Engineer: Which surface does this antibody Fv cover on the acyl carrier protein of Mycolicibacterium fluoranthenivorans?

The target is: MSDTVKGMTATREEVLLAVRELIAERLEIPLAEVPPEAPLFELSGMDSLKLMHGMLLVEQRFGVTVDTNKAITVQTVQDLADLLLSSMEDN

The starting design is: VH: QVQLQQSGAELMKPGASVKISCKATGYTFTDYDMEWVKQRPGHGLEWIGEIDPEDGETHYNEKFKGKATFTADKSSNTAYMQLSSLTSEDSAVYYCARLDLYDGLGLDYWGQGTSVTVSS VL: DIKMTQSPSSMYASLGERVTITCKASQDIQFFLNWFQQKPGKSPKTLIYRTKLLADGVPSRFSGSGSGQDYSLTISSLEYEDMGIYYCLQLYRYPLTFGSGTKLEIK

This is the structural model for those sequences.
């Protein structure tokens, strides 16, 4: 059971890191410029196309579908990662 | 029922400006970006740019910067494209199309097209 | 800008024939590709989103596939109503760019 809890923690950290890496790669900016607390639309070079690409690529990478009504409330990098984690649990 | 109704055909002289309208019905206008596309015989389809009706943010194809200007009127659910300094190369059919970034990530509905003819 | 190289530019095919149209992108576009059909005198109609998702009302004889830089549209059994011009569009980066089109005619 500790491996399951530890795996959940590593999964959360892994999801956050993967989201940050996908965003940083898509925006062509350093990972350090994509901190968990950063508002998504304030990231350098972000636009609507890139944001929605990021969402779809993350869904594809983790094999989940996020609820669109919840997705429109996401504000920060951490919020996006947490929404994805929530969607993985609902699967 | 989603519909994009464009303004009628335009016959224009060189050097003039024209403004094309695209009225949206059947959905929440401010929820989707509006795309503009040019079609000339033998040249296929060219993306001109887009506008986000919620905040007026625009993205232009560099080829059309200075040629095309987008606006949107939330109160009438209408997007506009103005073409300036018209030349014969601007003679084309112009489409508006809705961009669905949510479910499909694509252009899902198209206007009927507006023909612009610039006389010599 | 991402260049979309579409082929063939035109083709003739028989009723019931399997037809394949291709688009090659100048860089990886990660499945962000649409297919459109345009019949004479009409505006384009979206057939396929994200490489392979059929739009509502599109017959199941249409399918899309591909990854990376290489994408295709297939009509499994050609029908008369399938005549027209087919375009691909990449939606991975601005500016959005179309393929040059494929005119499909029936013989």
């Amino acid at each position: 059971m500790s491996d399951t809890v530890k795996g959940m923690t590593a999964t959360r950290e892994e999801v956050l890191l993967a989201v940050r890496e996908l965003i940083a790669e898509r925006l062509e900016i350093p990972l350090a410029e994509v901190p968990p607390e950063a508002p998504l639309f304030e990231l350098s070079g972000m636009d609507s196309l890139k944001l929605m690409h990021g969402m779809l690529l993350v869904e594809q990478r983790f094999g989940v579908t996020v609820d669109t009504n919840k997705a429109i409330t996401v504000q920060t990098v951490q919020d996006l990662a947490d929404l994805l984690l929530s969607s993985m649990e609902d699967n | 029922q989603v519909q994009l109704q464009q303004s009628g055909a335009e016959l224009m002289k060189p050097g003039a400006s024209v403004k094309i309208s695209c009225k949206a019905t059947g959905y929440t206008f401010t929820d989707y970006d509006m795309e503009w596309v040019k079609q000339r015989p033998g040249h296929g389809l060219e993306w001109i740019g887009e506008i986000d009706p919620e905040d007026g943010e625009t993205h232009y194809n560099e080829k059309f910067k200075g040629k095309a200007t987008f606006t949107a009127d939330k109160s009438s659910n209408t997007a506009y494209m103005q073409l300036s300094s018209l030349t014969s190369e601007d003679s084309a059919v112009y489409y508006c199309a809705r961009l669905d970034l949510y479910d499909g990530l694509g252009l899902d509905y198209w206007g009927q097209g507006t023909s612009v003819t610039v006389s010599s | 800008d991402i260049k979309m190289t579409q082929s063939p530019s035109s083709m003739y095919a028989s009723l019931g024939e399997r037809v394949t149209i291709t688009c090659k992108a100048s860089q990886d576009i990660q499945f962000f590709l649409n297919w459109f059909q345009q019949k004479p005198g009409k505006s384009p109609k979206t057939l396929i989103y994200r490489t392979k998702l059929l739009a509502d009302g599109v017959p199941s004889r249409f399918s899309g596939s591909g990854s990376g830089q290489d994408y295709s549209l297939t009509i499994s059994s050609l029908e008369y109503e399938d005549m027209g011009i087919y375009y691909c569009l990449q939606l991975y980066r601005y500016p959005l760019t179309f393929g040059s089109g494929t005119k499909l005619e029936i013989k």

Analyst: It covers a helical, largely hydrophobic patch around target Leu49, Met52, His53 and Leu56, bordered by charged Arg26, Glu28 and Asp47. All structures and binding effects here are predictions, not measurements. Binder residues are marked VH or VL, and numbering is sequential along each chain.

Engineer: What does VH L101E + VH L105M + VL Y92H do?

Analyst: Computed binding goes down sharply. Originally VH Leu101 lies against target Ser48 and Met52, VL Tyr92 meets target Arg26 and His53, and VH Leu105 has no stable contact. The variant cannot be placed reliably; a charge beside methionine may be one cost.

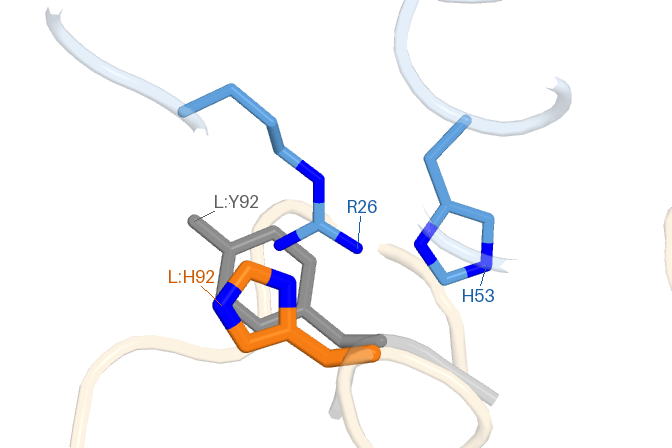
VL Y92H is shown with target Arg26 and His53, the old side chain gray, the new one orange and target residues blue. In every panel, a dashed line is a polar contact in that particular model; a bond that most other predictions lack is treated as absent in the text.

Engineer: And VL R50V + VL Y92F?

Analyst: Predicted binding is about the same, so the start remains the working design. VL Val50 touches target Leu56 as arginine does. VL Phe92 keeps the packing against target Arg26 and His53 but loses the backbone hydrogen bond to His53, while VH Leu105 gains target Met52.

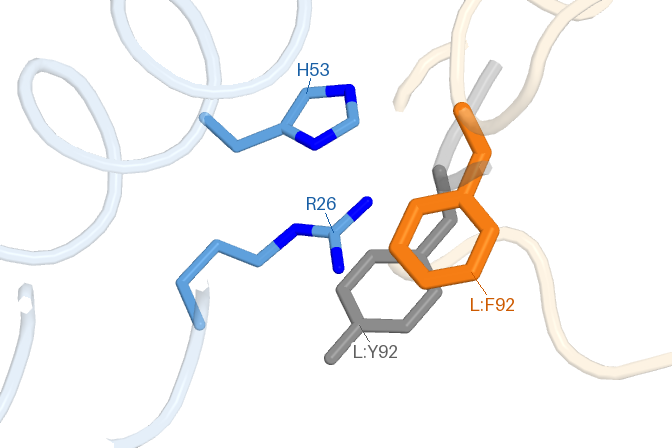
VL Y92F is shown with target Arg26 and His53.

Engineer: How about VH H59A + VL R50Y + VL L91V?

Analyst: It scores about level and is not kept. The pose shifts, VL position 50 trades target Leu56 for Gln60, and VH position 59 stays out of contact. VL Val91 retains the hydrogen bond to target His53, which comes from the backbone and so needs no particular side-chain group.

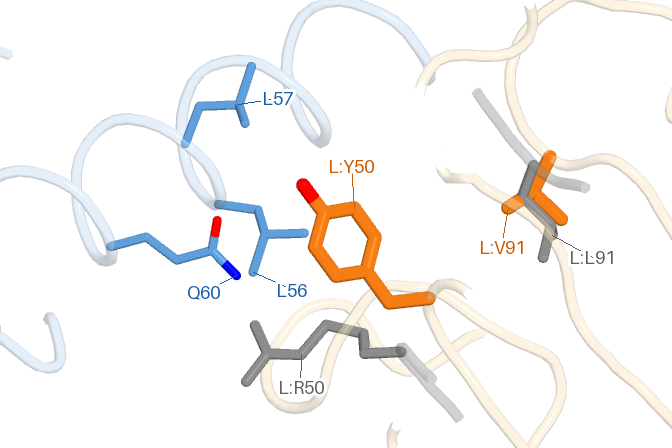
VL R50Y + VL L91V appears with target Leu56, Leu57 and Gln60.

Engineer: What about VH Y102L + VL Y92F + VL Y94L?

Analyst: Predicted binding is weaker, with no dependable pose. The replaced tyrosines contact target Thr68, Arg26 and His53, and Asp47 and Leu49, respectively. Since VL Y92F is tolerated in an earlier variant, the leucines seem the likelier cause.

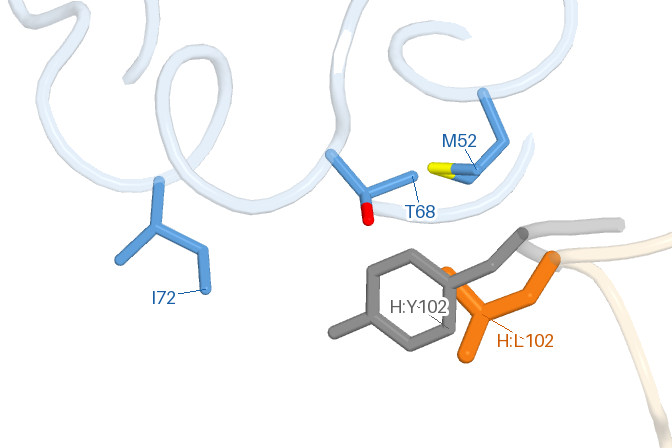
VH Y102L is drawn with target Met52, Thr68 and Ile72.

Engineer: And VH D33W + VL F32L + VL Y92L?

Analyst: It scores below the working design. VH Asp33, which grazes target Ser48, becomes bulky, and both VL Phe32, lying across target His53, Leu56 and Leu57, and VL Tyr92 lose their rings. The new pose is too uncertain to separate these effects.

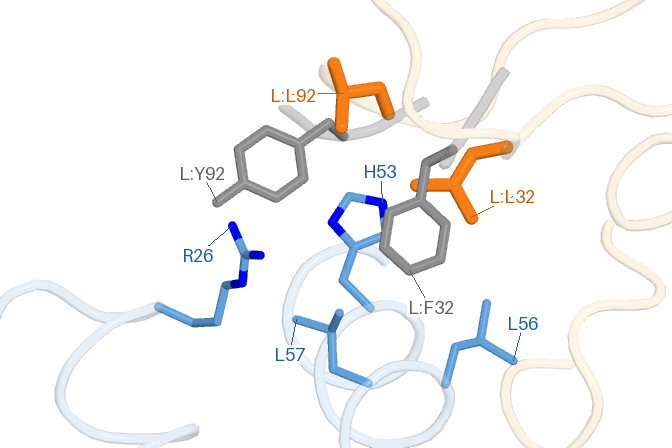
VL Y92L + VL F32L appears with target Arg26, His53, Leu56 and Leu57.

Engineer: What does VH L105I + VL F32N do?

Analyst: Computed binding goes up, and this becomes the working design. The contacts do not explain why. VH Ile105, like the leucine, has no stable partner, VL Asn32 keeps only target His53, and VL Tyr92 loses its hydrogen bond to that histidine.

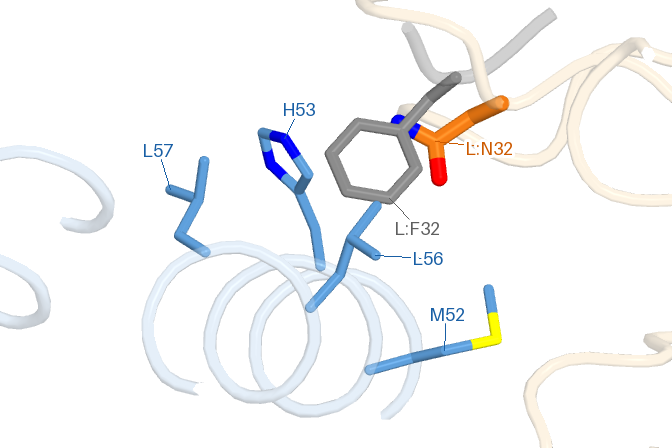
VL F32N is shown with target Met52, His53, Leu56 and Leu57.

Engineer: How about VH D103G + VL Y92A + VL Y94E?

Analyst: It is expected to hurt greatly. It removes the VH Asp103 side chain, at a position hydrogen-bonded to target Thr68, along with both VL tyrosine rings. No reliable pose emerges, but VL Glu94 would plausibly repel target Asp47, which the tyrosine touches.

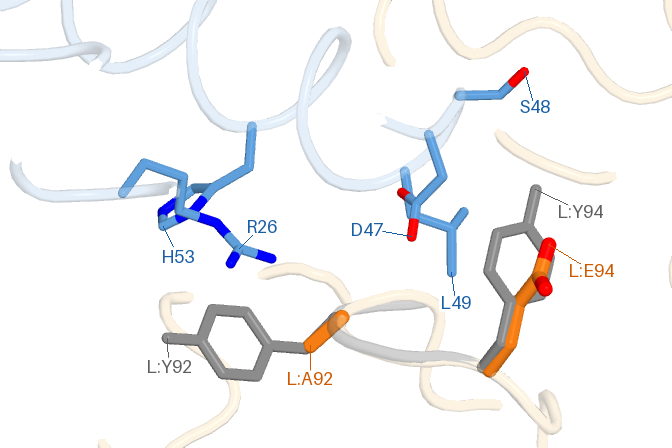
VL Y92A + VL Y94E is laid onto the earlier pose, with target Arg26, Asp47, Ser48, Leu49 and His53.

Engineer: And VH L101S + VH Y102L + VL Y94F?

Analyst: Computed binding goes down, and the new contacts are uncertain. In the working design, VH Leu101 covers target Ser48 and Met52, and VH Tyr102 covers target Thr68, Ala71 and Ile72. Smaller side chains may cover less, while VL Phe94 lacks a hydroxyl to offer target Asp47.

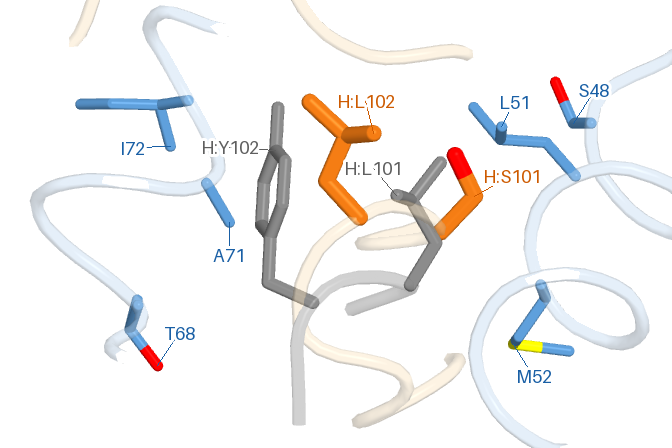
VH Y102L + VH L101S appears with target Ser48, Leu51, Met52, Thr68, Ala71 and Ile72.

Engineer: What about VH L99V + VL R50Y?

Analyst: Predicted binding is much weaker, with no trustworthy placement. Beforehand, VH Leu99 only brushes target Ser48 and VL Arg50 rests on target Leu56. VL R50Y is tolerated in an earlier combination, so VH Leu99 may support its loop, though the background also differs.

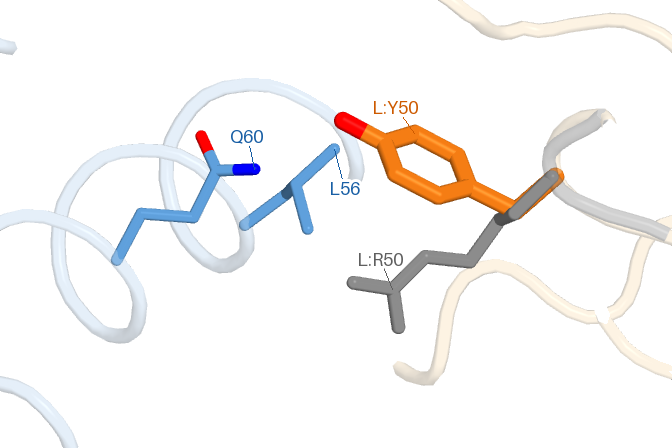
VL R50Y is laid onto the earlier pose, with target Leu56 and Gln60.

Engineer: And VH G106I + VL N32F + VL Y94R?

Analyst: Predicted binding is stronger, and all three substitutions are carried forward. VL Arg94 forms a salt bridge with target Asp47, where tyrosine only packs, and still touches target Leu49; a charged tip on a hydrocarbon stem suits that pair. Restored VL Phe32 regains target Leu56 and Leu57. VH position 106 remains without a stable contact, but the pose shifts: VH Ile105 gains target Leu49 and His53, VH Leu101 trades target Met52 for Leu49, and VH Tyr102 leaves target Thr68. No substitution can be credited alone.

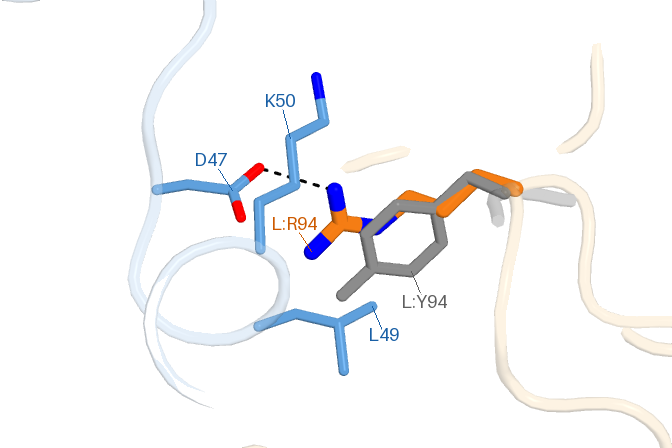
VL Y94R is shown with target Asp47, Leu49 and Lys50, the old binder laid onto the new pose.

Engineer: What does VH I105V + VL F32Y + VL L91I do?

Analyst: It scores far below the working design and has no reliable pose. VH Ile105 spans target Leu49, Met52, His53 and Leu56, and VL Phe32 and VL Leu91 also meet that histidine. A shorter chain, an added hydroxyl and altered branching may together spoil a close fit.

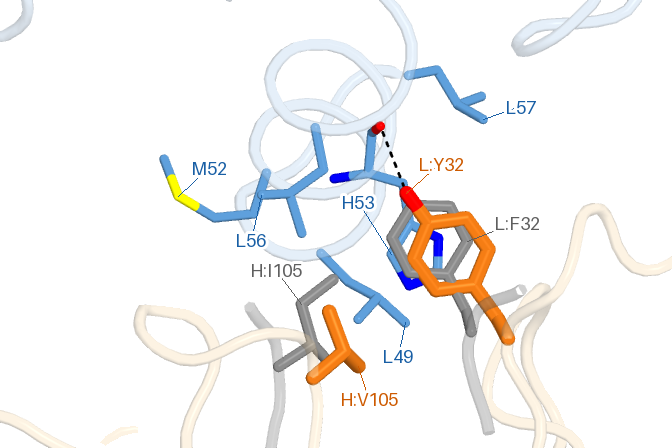
VL F32Y + VH I105V appears with target Leu49, Met52, His53, Leu56 and Leu57.

Engineer: How about VH I105Q + VL F31H?

Analyst: Computed binding goes down steeply. A polar amide replaces VH Ile105 on the hydrophobic patch, and histidine replaces VL Phe31, which lies against target Gln60. Lost hydrophobic packing is a plausible cause, though the new contacts are unresolved.

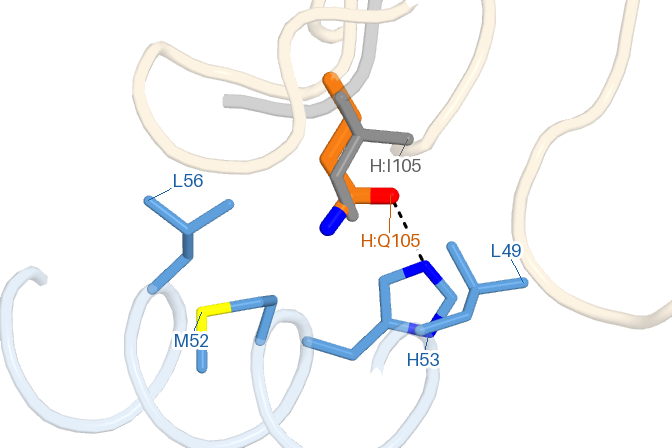
VH I105Q is drawn with target Leu49, Met52, His53 and Leu56.

Engineer: What about VH Y32D + VH D103N + VL L33I?

Analyst: It scores above the working design and replaces it. None of these positions holds a stable target contact before or after, so contacts leave the gain unexplained. An effect on loop shape is possible.

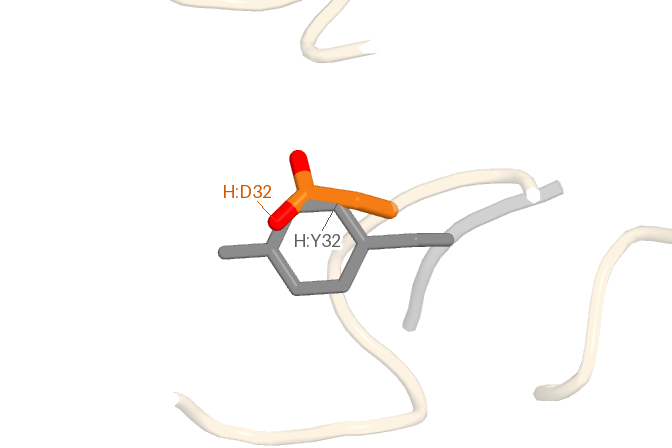
VH Y32D is shown with no target residue near enough to draw.

Engineer: And VH I105F + VL F31H + VL F32Q?

Analyst: That is expected to hurt badly, and the binder cannot be placed with confidence. VH Phe105 may be too bulky for the isoleucine's spot, while polar residues replace the VL phenylalanines that cover target His53, Leu56, Leu57 and Gln60.

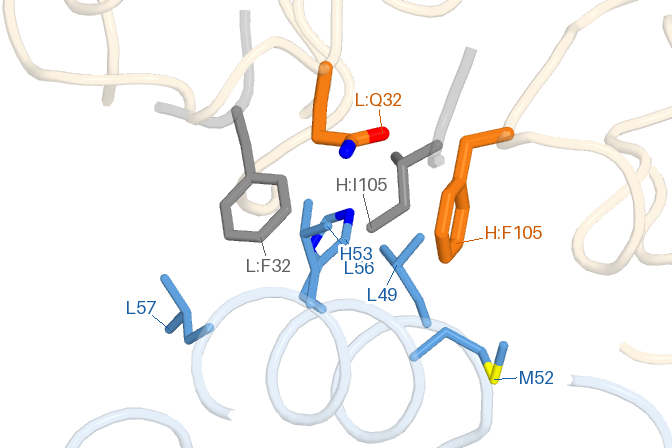
VH I105F + VL F32Q appears with target Leu49, Met52, His53, Leu56 and Leu57.

Engineer: What does VL F31P + VL F32W + VL Y92D do?

Analyst: Predicted binding is far weaker. VL Pro31 loses target Gln60 and only skims Leu57, while VL Trp32 keeps the phenylalanine's partners. VL Asp92 gains a salt bridge to target Arg26 but gives up packing on Arg26 and His53. The charge pair apparently cannot offset the other changes.

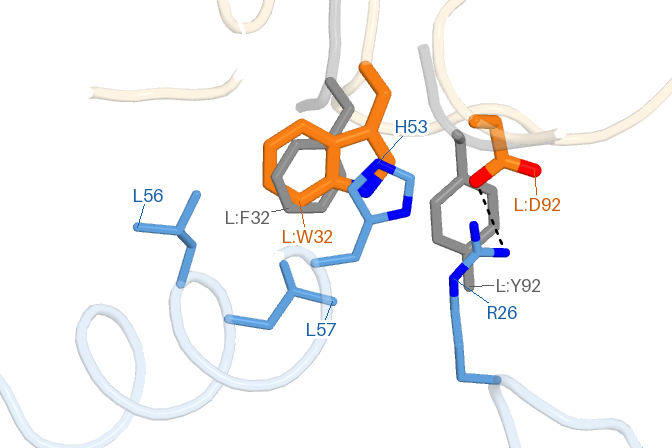
VL F32W + VL Y92D is drawn with target Arg26, His53, Leu56 and Leu57.

Engineer: How about VH L101M + VL R50T + VL L91F?

Analyst: It scores far below the working design. In a shifted pose, VH Met101 trades target Leu49 for Leu51 and Met52, and VL Thr50 hardly reaches target Leu56. VL Phe91 adds packing on target Leu49, Met52, His53 and Leu56 while VH Ile105 loses the first two, suggesting that they compete for the patch.

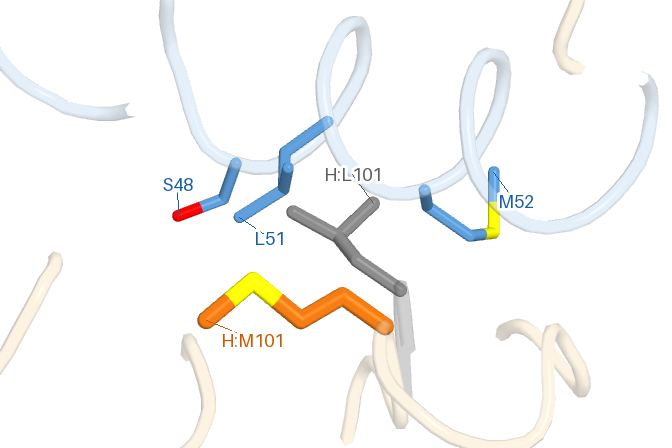
VH L101M is shown with target Ser48, Leu51 and Met52, the old binder laid onto the new pose.

Engineer: And VL F32P + VL R93I?

Analyst: Computed binding goes down heavily. The pose shifts, and VL Pro32 keeps only target Leu56. VL Ile93 removes the arginine's like-charge approach to target Arg26, but also its salt bridge to target Glu28. The losses probably outweigh any relief.

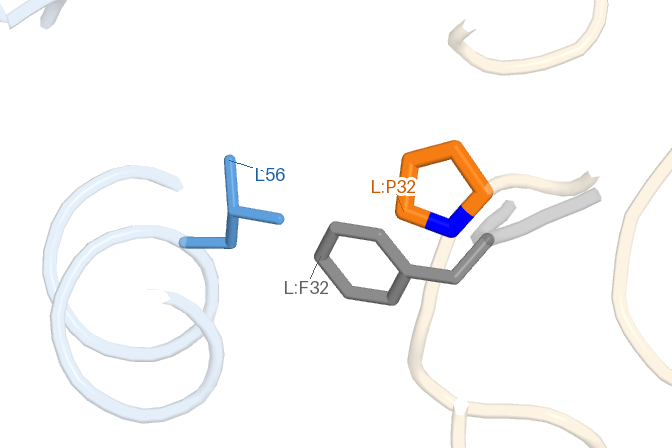
VL F32P is shown with target Leu56, the old binder laid onto the new pose.

Engineer: What about VH G104V + VH I105T + VL F31Y?

Analyst: Predicted binding is much weaker. VH position 104 still grazes target Leu56, and VL Tyr31 keeps target Gln60. Smaller, polar VH Thr105 gives up the isoleucine's broad packing for a glancing touch on target Leu56, making it the likeliest cause.

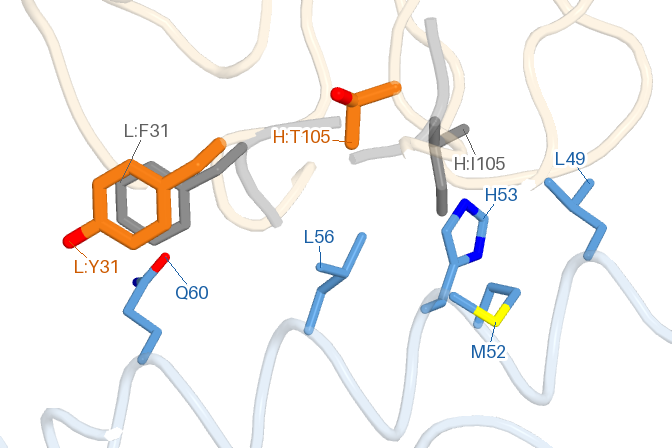
VH I105T + VL F31Y appears with target Leu49, Met52, His53, Leu56 and Gln60.

Engineer: Which design comes out best?

Analyst: The one carrying VH Y32D + VH D103N + VH L105I + VH G106I + VL L33I + VL Y94R. Its predicted binding is far stronger than the start's, with moderate confidence in the interface.

Its sequence is: VH: QVQLQQSGAELMKPGASVKISCKATGYTFTDDDMEWVKQRPGHGLEWIGEIDPEDGETHYNEKFKGKATFTADKSSNTAYMQLSSLTSEDSAVYYCARLDLYNGIILDYWGQGTSVTVSS VL: DIKMTQSPSSMYASLGERVTITCKASQDIQFFINWFQQKPGKSPKTLIYRTKLLADGVPSRFSGSGSGQDYSLTISSLEYEDMGIYYCLQLYRRPLTFGSGTKLEIK

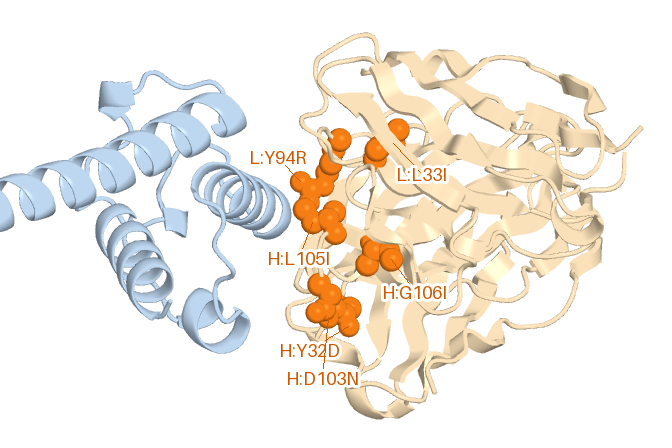
The final complex shows the target in pale blue, the binder in pale orange and side chains differing from the start as orange spheres.

Engineer: What does this target want from a binder?

Analyst: The predictions favor a hydrophobic center with matched charges at its rim, although no substitution is assessed alone. In the center, they favor aliphatic VH Leu101 on target Ser48 and Leu49, and VH Ile105 across target Leu49, Met52, His53 and Leu56. Aromatic VH Tyr102, VL Phe31, VL Phe32 and VL Tyr92 extend the packing, though asparagine at VL position 32 also appears in an improved variant. The backbones of VL Leu91 and VL Tyr92 hydrogen-bond to target His53 and Arg26, respectively. At the rim, VL Arg93 pairs with target Glu28 and VL Arg94 with target Asp47.

They disfavor combinations that make VH position 101 polar, make VH position 105 smaller, polar or aromatic, crowd it from VL position 91, remove the six-membered ring at VL position 92, put proline at VL position 31 or 32, or bring an acid toward target Asp47.